The binder covers a mostly helical face of a DUF86 domain-containing protein from Chromobacterium, where aromatic and aliphatic side chains lie among charged ones. All structures here are modelled, and every effect on binding is a computed judgement of the interface, with nothing measured.

The target sequence: MPTPAERCQHMLDALQSVLQYTQGANLASYLANGMLQDSCCYQFVILGEAAKDLARLAAPQISQYAPGLVQQLSHANKLRCKLVHDYHQLDQRMIWNTIRGDAPALLQDLAQLRPYL

The starting minibinder: NEELEAQYEFYKKLFEAFQKSFEKGQKEYAELLASGDDDDDDDDDDDDDDDDDFDDDYDDRLSSLKSLLKVMTIMYPQMSRRMQELKEALAKQ

Computed backbone of the complex, before any changes:
Amino acid sequence: MPTPAERCQHMLDALQSVLQYTQGANLASYLANGMLQDSCCYQFVILGEAAKDLARLAAPQISQYAPGLVQQLSHANKLRCKLVHDYHQLDQRMIWNTIRGDAPALLQDLAQLRPYL
Amino acid sequence: NEELEAQYEFYKKLFEAFQKSFEKGQKEYAELLASGDDDDDDDDDDDDDDDDDFDDDYDDRLSSLKSLLKVMTIMYPQMSRRMQELKEALAKQ
């Protein structure tokens, strides 16, 4: 069974990947690139699965050292659920906004939590 | 052309990583069922709506892995089709 530290690392790796994949892109180029969209969605599936486990396994550390993560982890898991239900109808603008708007902050908060796991 | 070849190589690597992760997850799921606390007696009568409520609560590794595999099963056909389309585009040059 993966440890809380391993789950956190899985999330860090996924976030670093989507930020790297979209380096140099803009919304228009992202929306025109199905391969890039698939790549980022795959990483968000990994992210959301790890987020669910981390929220459960590390609740005390999150509450003490990174309480803002509670909502961020829930959002990541709900995004994974949307991917399951709506993949073919998913609004890729929402994915883009999550990558460029939310992912950097989540990466920073996870990095802050990591030493306490 | 070089851009198309680069797109093919990138997506091929992504698809191969996806396939490996999918196979690994399927194997781990099968191993958890075989060693599970219950001898895989999810003879969930199938008349239930869906006992595996994947949306809300994944309490253990088995449930989490089942949900992950569900998503990957949905993604696989689209990724496979895109891989095939890239192959065909390369064959036309």

Replacements are always in the binder, and each round is compared with the running best. At first that is the starting design, which the model cannot place reliably on the target.

## Round 1: Y58R and M72Q

What happens with Y58R in the binder's loop and M72Q in helix 2, where neither old residue has a known partner? Predicted binding is about the same, and neither is kept. The pose stays uncertain, so we learn little about either position.

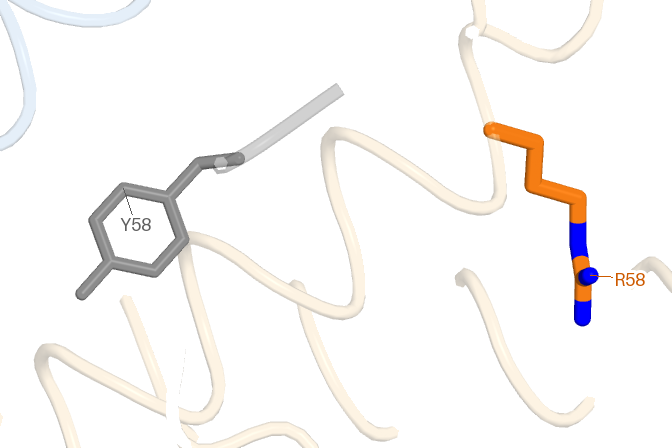
Y58R with the old binder laid onto the new pose, old side chain gray and new orange; target residues, blue in close-ups, are too distant to appear. Dashes in these pictures mark polar contacts in a single prediction; the text follows the consensus of the predictions, so the two can differ.

## Round 2: Y58D

Does an acid, Y58D, suit the same unplaced loop tyrosine's position? The prediction hardly moves, and Y58 stays. D58 finds no lasting partner on the target.

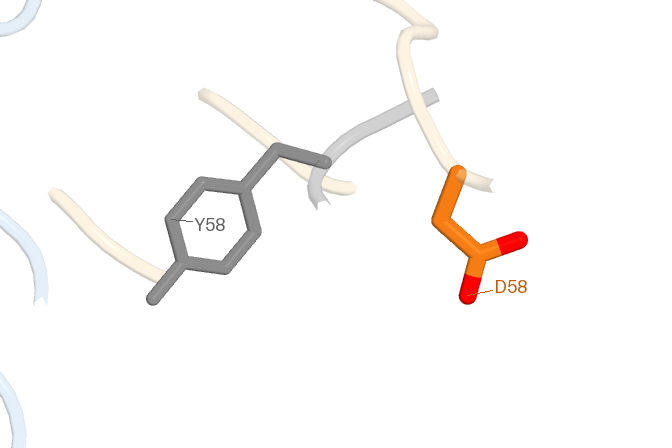
Y58D, old binder overlaid on the new pose, with no target residue in range.

## Round 3: D59W

What about D59W, which puts a large ring in place of a loop aspartate with no known contacts? Expected affinity is essentially unchanged, and D59 remains. The binder still has no dependable placement.

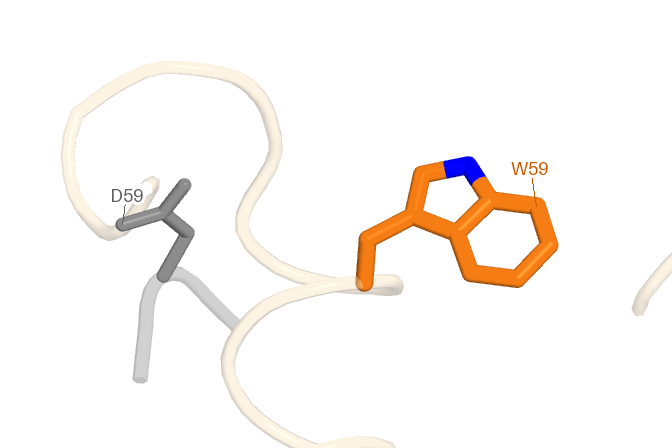
D59W, old binder overlaid on the new pose, with no target residue nearby.

## Round 4: Q78R and R82Y

Neither Q78 nor R82, in helix 2, has an established contact, so what do Q78R and R82Y do? The pair is predicted to improve binding and enters the running best. R78 forms a salt bridge with target D38, while Y82 rests against target M35. A charge pair beside a nonpolar contact plausibly anchors the helix, though we cannot divide the credit.

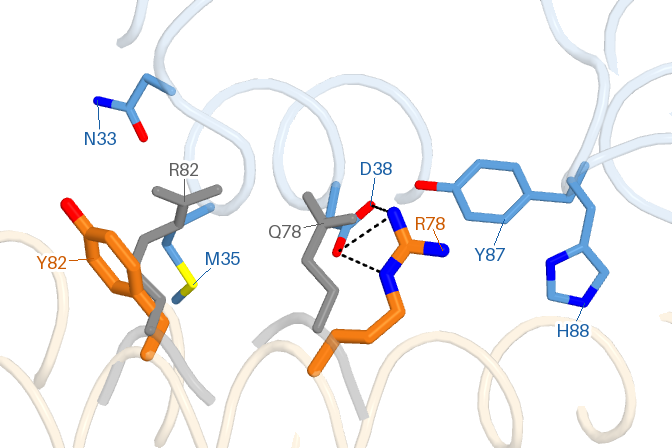
Q78R and R82Y, old binder overlaid on the new pose, with target N33, M35, D38, Y87 and H88.

## Round 5: D50S and F54W

In the loop, D50 has no stable partner and F54 lies against target C81. How do D50S and F54W fare? They come out behind in the prediction and are dropped. S50 remains unengaged, W54 only grazes C81, and binder L68 loses target V45. The larger ring may fit poorly, but it is not tested alone.

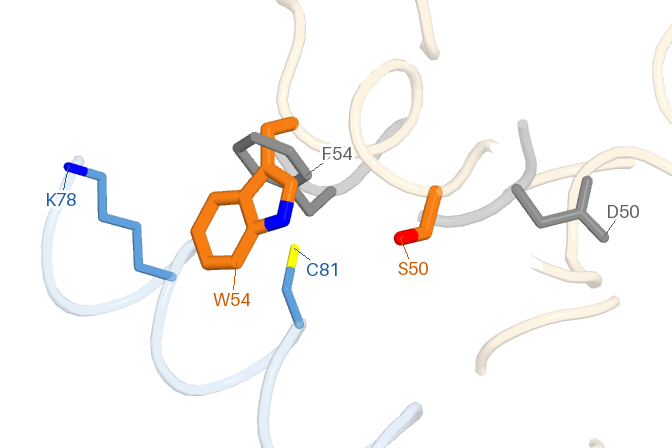
F54W and D50S, old binder overlaid on the new pose, near target K78 and C81.

## Round 6: L68I

L68, in helix 2, touches target V45. Can L68I, a mere change of isomer, matter? It is expected to enhance affinity greatly, and it is kept. I68 meets both V45 and target E49. Isoleucine branches closer to the backbone, which probably fits the surface formed by the valine and the glutamate's carbon stem.

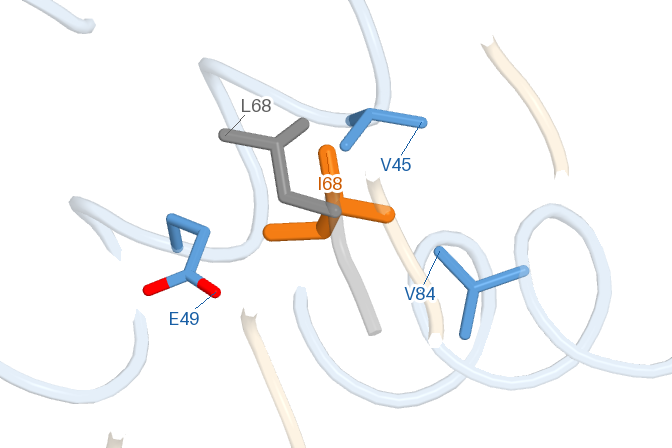
L68I with target V45, E49 and V84.

## Round 7: S67K

Next door, S67 sits against target V84. What does the longer, charged side chain of S67K bring? The two designs are about level in silico, so serine stays. K67 reaches target H85 as well as V84, but an added contact need not yield a predicted gain.

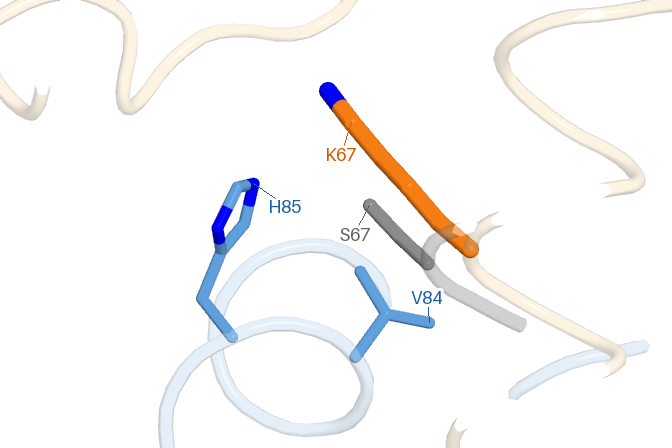
S67K beside target V84 and H85.

## Round 8: D52N and I68M

Loop residue D52 brushes target C81, and I68 lies on target V45 and E49. What follows from D52N with I68M? This is a poorer predicted binder, and both are discarded. N52 holds no steady contact, and M68 keeps only V45, as leucine did. That fits a preference for isoleucine's shape, although D52N may share the blame.

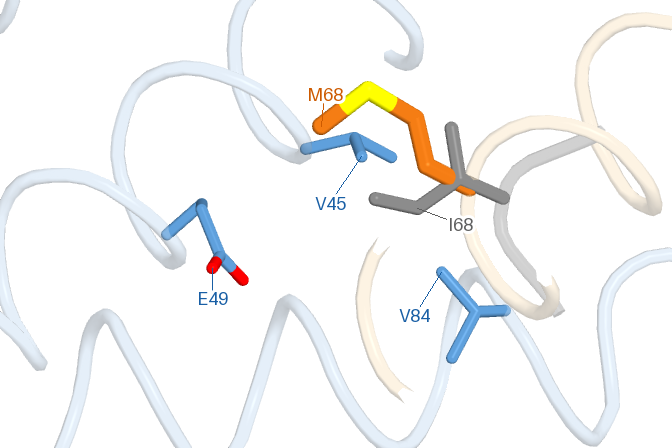
I68M with target V45, E49 and V84.

## Round 9: M72A

M72, in helix 2, leans on target Y42. Is the methyl group of M72A enough? The replacement is predicted to impair binding severely, so methionine stays. A72 still touches Y42, and binder I68 now does too, but binder I74 loses target Y87 and H88. Removing bulk probably lets the helix shift at its other contacts' expense.

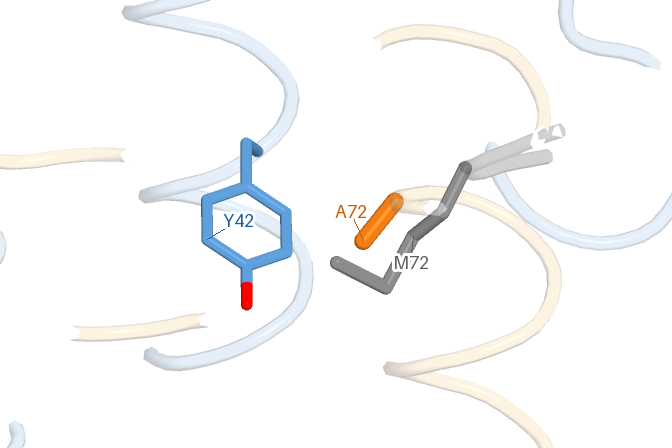
M72A against target Y42.

## Round 10: V71L

V71, also in helix 2, contacts target V84. Where does the extra carbon of V71L lead? The design outperforms in silico and becomes the running best. L71 touches V84 and extends to target Y87, while binder I74 loses Y87 and H88. Leucine's reach toward the aromatic ring seems to outweigh that loss.

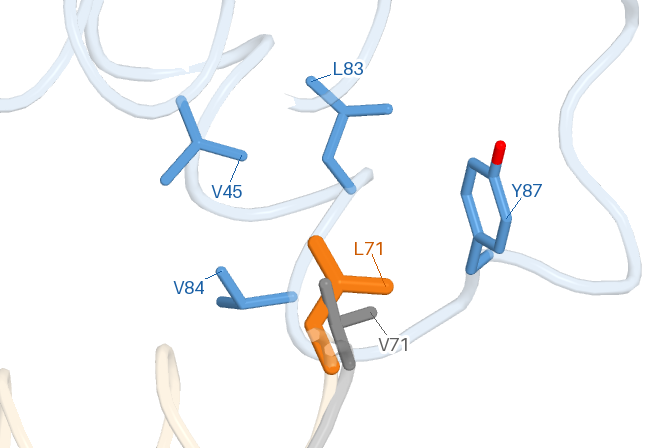
V71L among target V45, L83, V84 and Y87.

## Round 11: F54Y and S67K

By now loop residue F54 has no persistent contact, while S67 still meets target V84. What do F54Y and S67K do together? They come out ahead in the prediction, and both are carried forward. Y54 packs against target H85 and hydrogen-bonds to target D86, and K67 spans V84 and H85. Binder D56 gains a salt bridge to target R80, contact with C81 and a hydrogen bond to H85.

Since S67K made little difference earlier, the tyrosine's hydroxyl may be what settles the loop. F54Y is never tried alone, however, so the pair may cooperate.

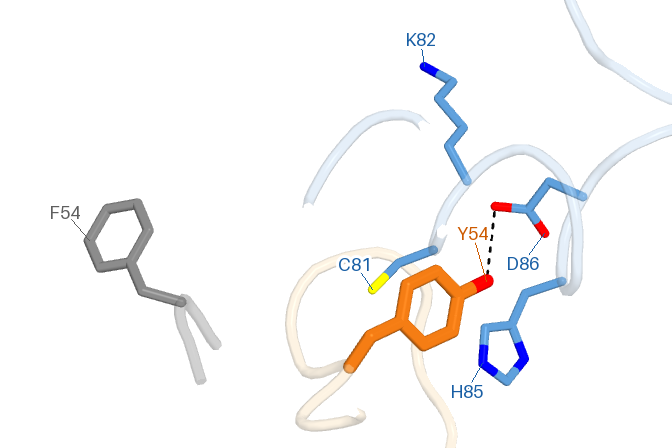
F54Y, old binder overlaid on the new pose, with target C81, K82, H85 and D86.

## Round 12: F10R and S21L

In helix 1, F10 lies against target Y21, and binder S21 against target Y42. How does the interface take F10R with S21L? Affinity is expected to fall sharply, and neither is retained. R10 hydrogen-bonds to the backbone of Y21 in place of the ring's packing, and L21 still meets Y42. Binder L71 gains target L83, while binder I74 loses target H88, which it touches in the running best. Lost aromatic contact or crowding by leucine could be responsible.

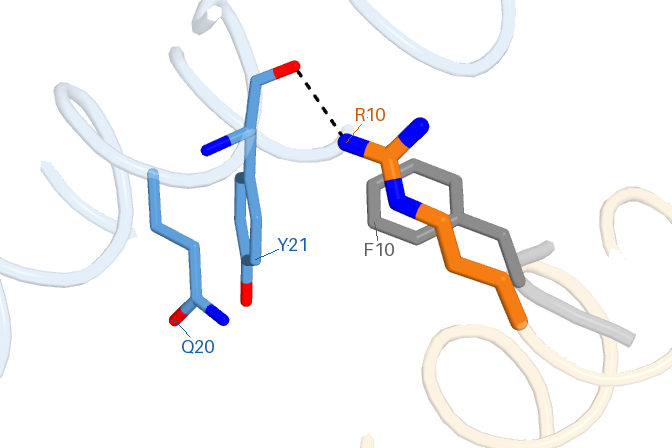
F10R near target Q20 and Y21.

## Round 13: A17N

A17, in helix 1, has no regular partner on the target. Does the polar amide of A17N change things? Predicted binding is much as before, and alanine remains. N17 finds no partner either, and binder I74 again lets go of target H88, evidently at little cost.

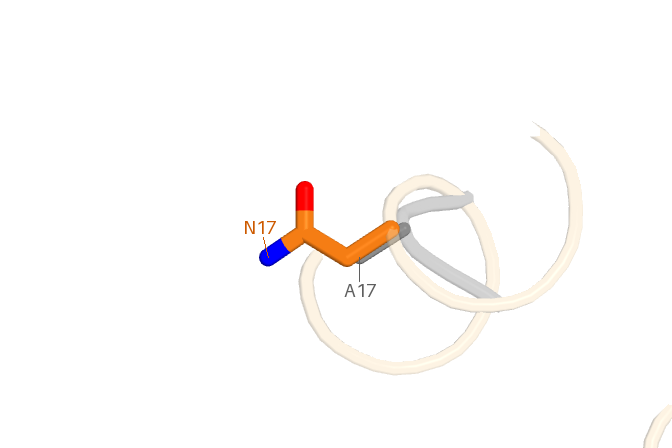
A17N, with no target residue close enough to draw.

## Round 14: D51P

Loop residue D51 likewise makes no lasting contact. What if D51P stiffens the backbone there? The prediction shows no real difference, so D51 stays. P51 also remains unengaged, suggesting that this position contributes little.

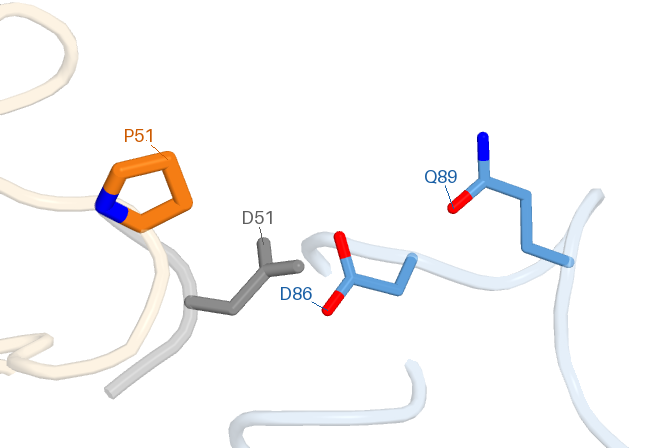
D51P with target D86 and Q89.

## Round 15: M75L

M75, in helix 2, nestles among target D38, C41, Y42 and Y87. Can M75L fill the same space? It is expected to reduce affinity and is set aside. L75 keeps D38 and Y87 but misses C41 and Y42. Binder D56 and D57 lose hydrogen bonds to target H85 and N77 respectively, and binder I74 loses target H88. Methionine's longer, flexible chain probably reaches where leucine cannot.

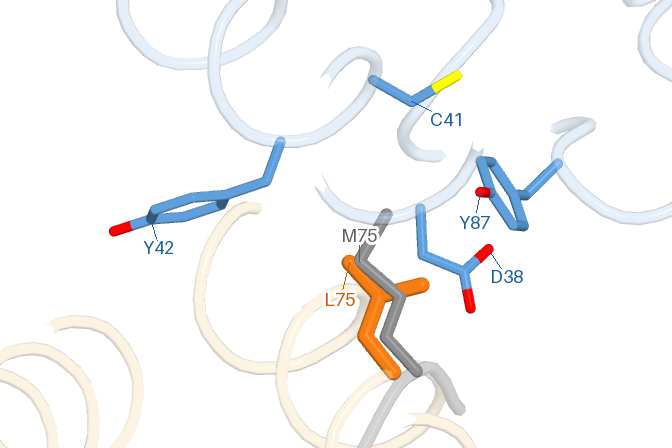
M75L among target D38, C41, Y42 and Y87.

## Round 16: L65Y

L65 lies in helix 2 without a steady hold on the target. What comes of L65Y? It underperforms badly in silico, and leucine stays. The binder can no longer be placed with confidence. Target contacts do not explain this; perhaps L65 supports the binder's own fold.

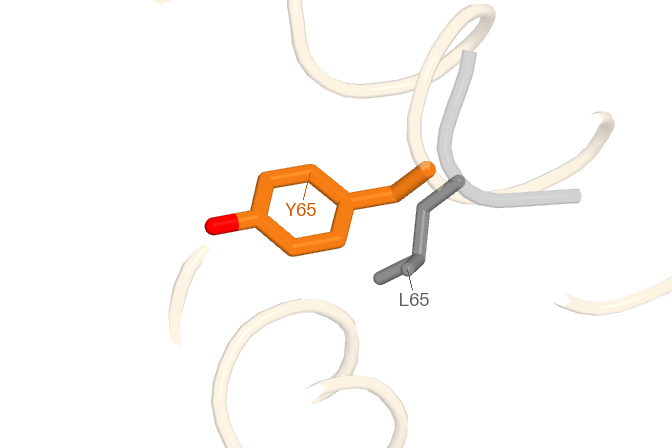
L65Y, with no target residue in range.

## Round 17: S21L and M75L

Binder S21 touches target Y42, and M75 meets target D38, C41, Y42 and Y87. How do S21L and M75L combine? The result is a far poorer predicted binder, and neither is adopted. L21 reaches Y42 and target I46, while L75 again keeps only D38 and Y87. Binder Y82 trades target N33 for G34 and a hydrogen bond to D38, and binder D57 loses target N77. The drop exceeds that for M75L alone, suggesting that leucine at 21 adds harm, perhaps by displacing the helices.

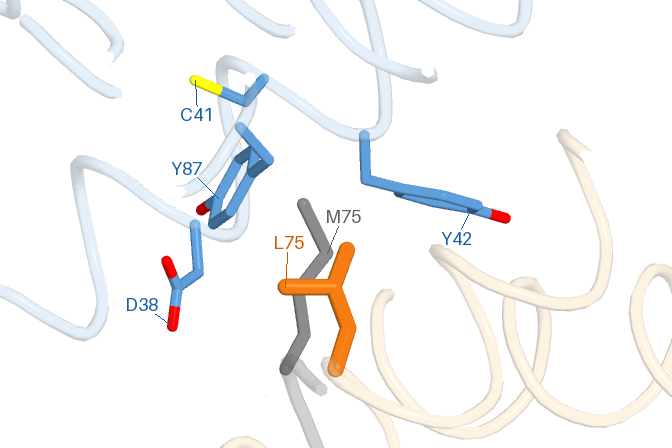
M75L in the paired design, with target D38, C41, Y42 and Y87.

## What the target asks for

The best design overall comes from round 11 and carries F54Y, S67K, L68I, V71L, Q78R and R82Y. It has a confidently modelled interface and is a far better predicted binder than the start.

Its sequence: NEELEAQYEFYKKLFEAFQKSFEKGQKEYAELLASGDDDDDDDDDDDDDDDDDYDDDYDDRLSSLKKILKLMTIMYPRMSRYMQELKEALAKQ

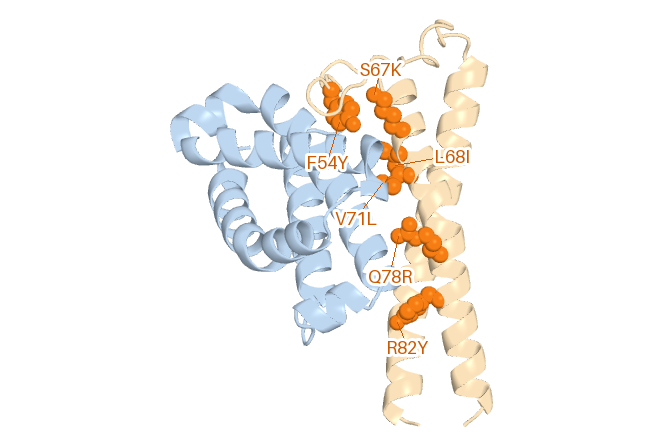
The final complex, target pale blue and binder pale orange, with side chains that differ from the start as orange spheres.

The predictions favor closely fitted nonpolar side chains along binder helix 2: isoleucine at 68 against target V45 and E49, leucine at 71 toward target Y87, and methionines at 72 and 75 on target Y42. Further along, they favor the pairing of R78, opposite target D38, with Y82 on target M35 and N33.

In the loop, binder Y54 and D56 supply polar partners for target D86, H85 and R80, with binder K67 also resting on H85. Helix 1 contributes F10 and L14 on target Y21, Y11 and F15 on target M35, and F18 on target Y42, though none of these is tested singly.

The predictions argue against alanine at binder position 72, leucine at 75, tyrosine at 65 and, less certainly, leucine at 21. Even among similar nonpolar side chains, shape appears to matter a great deal on this surface.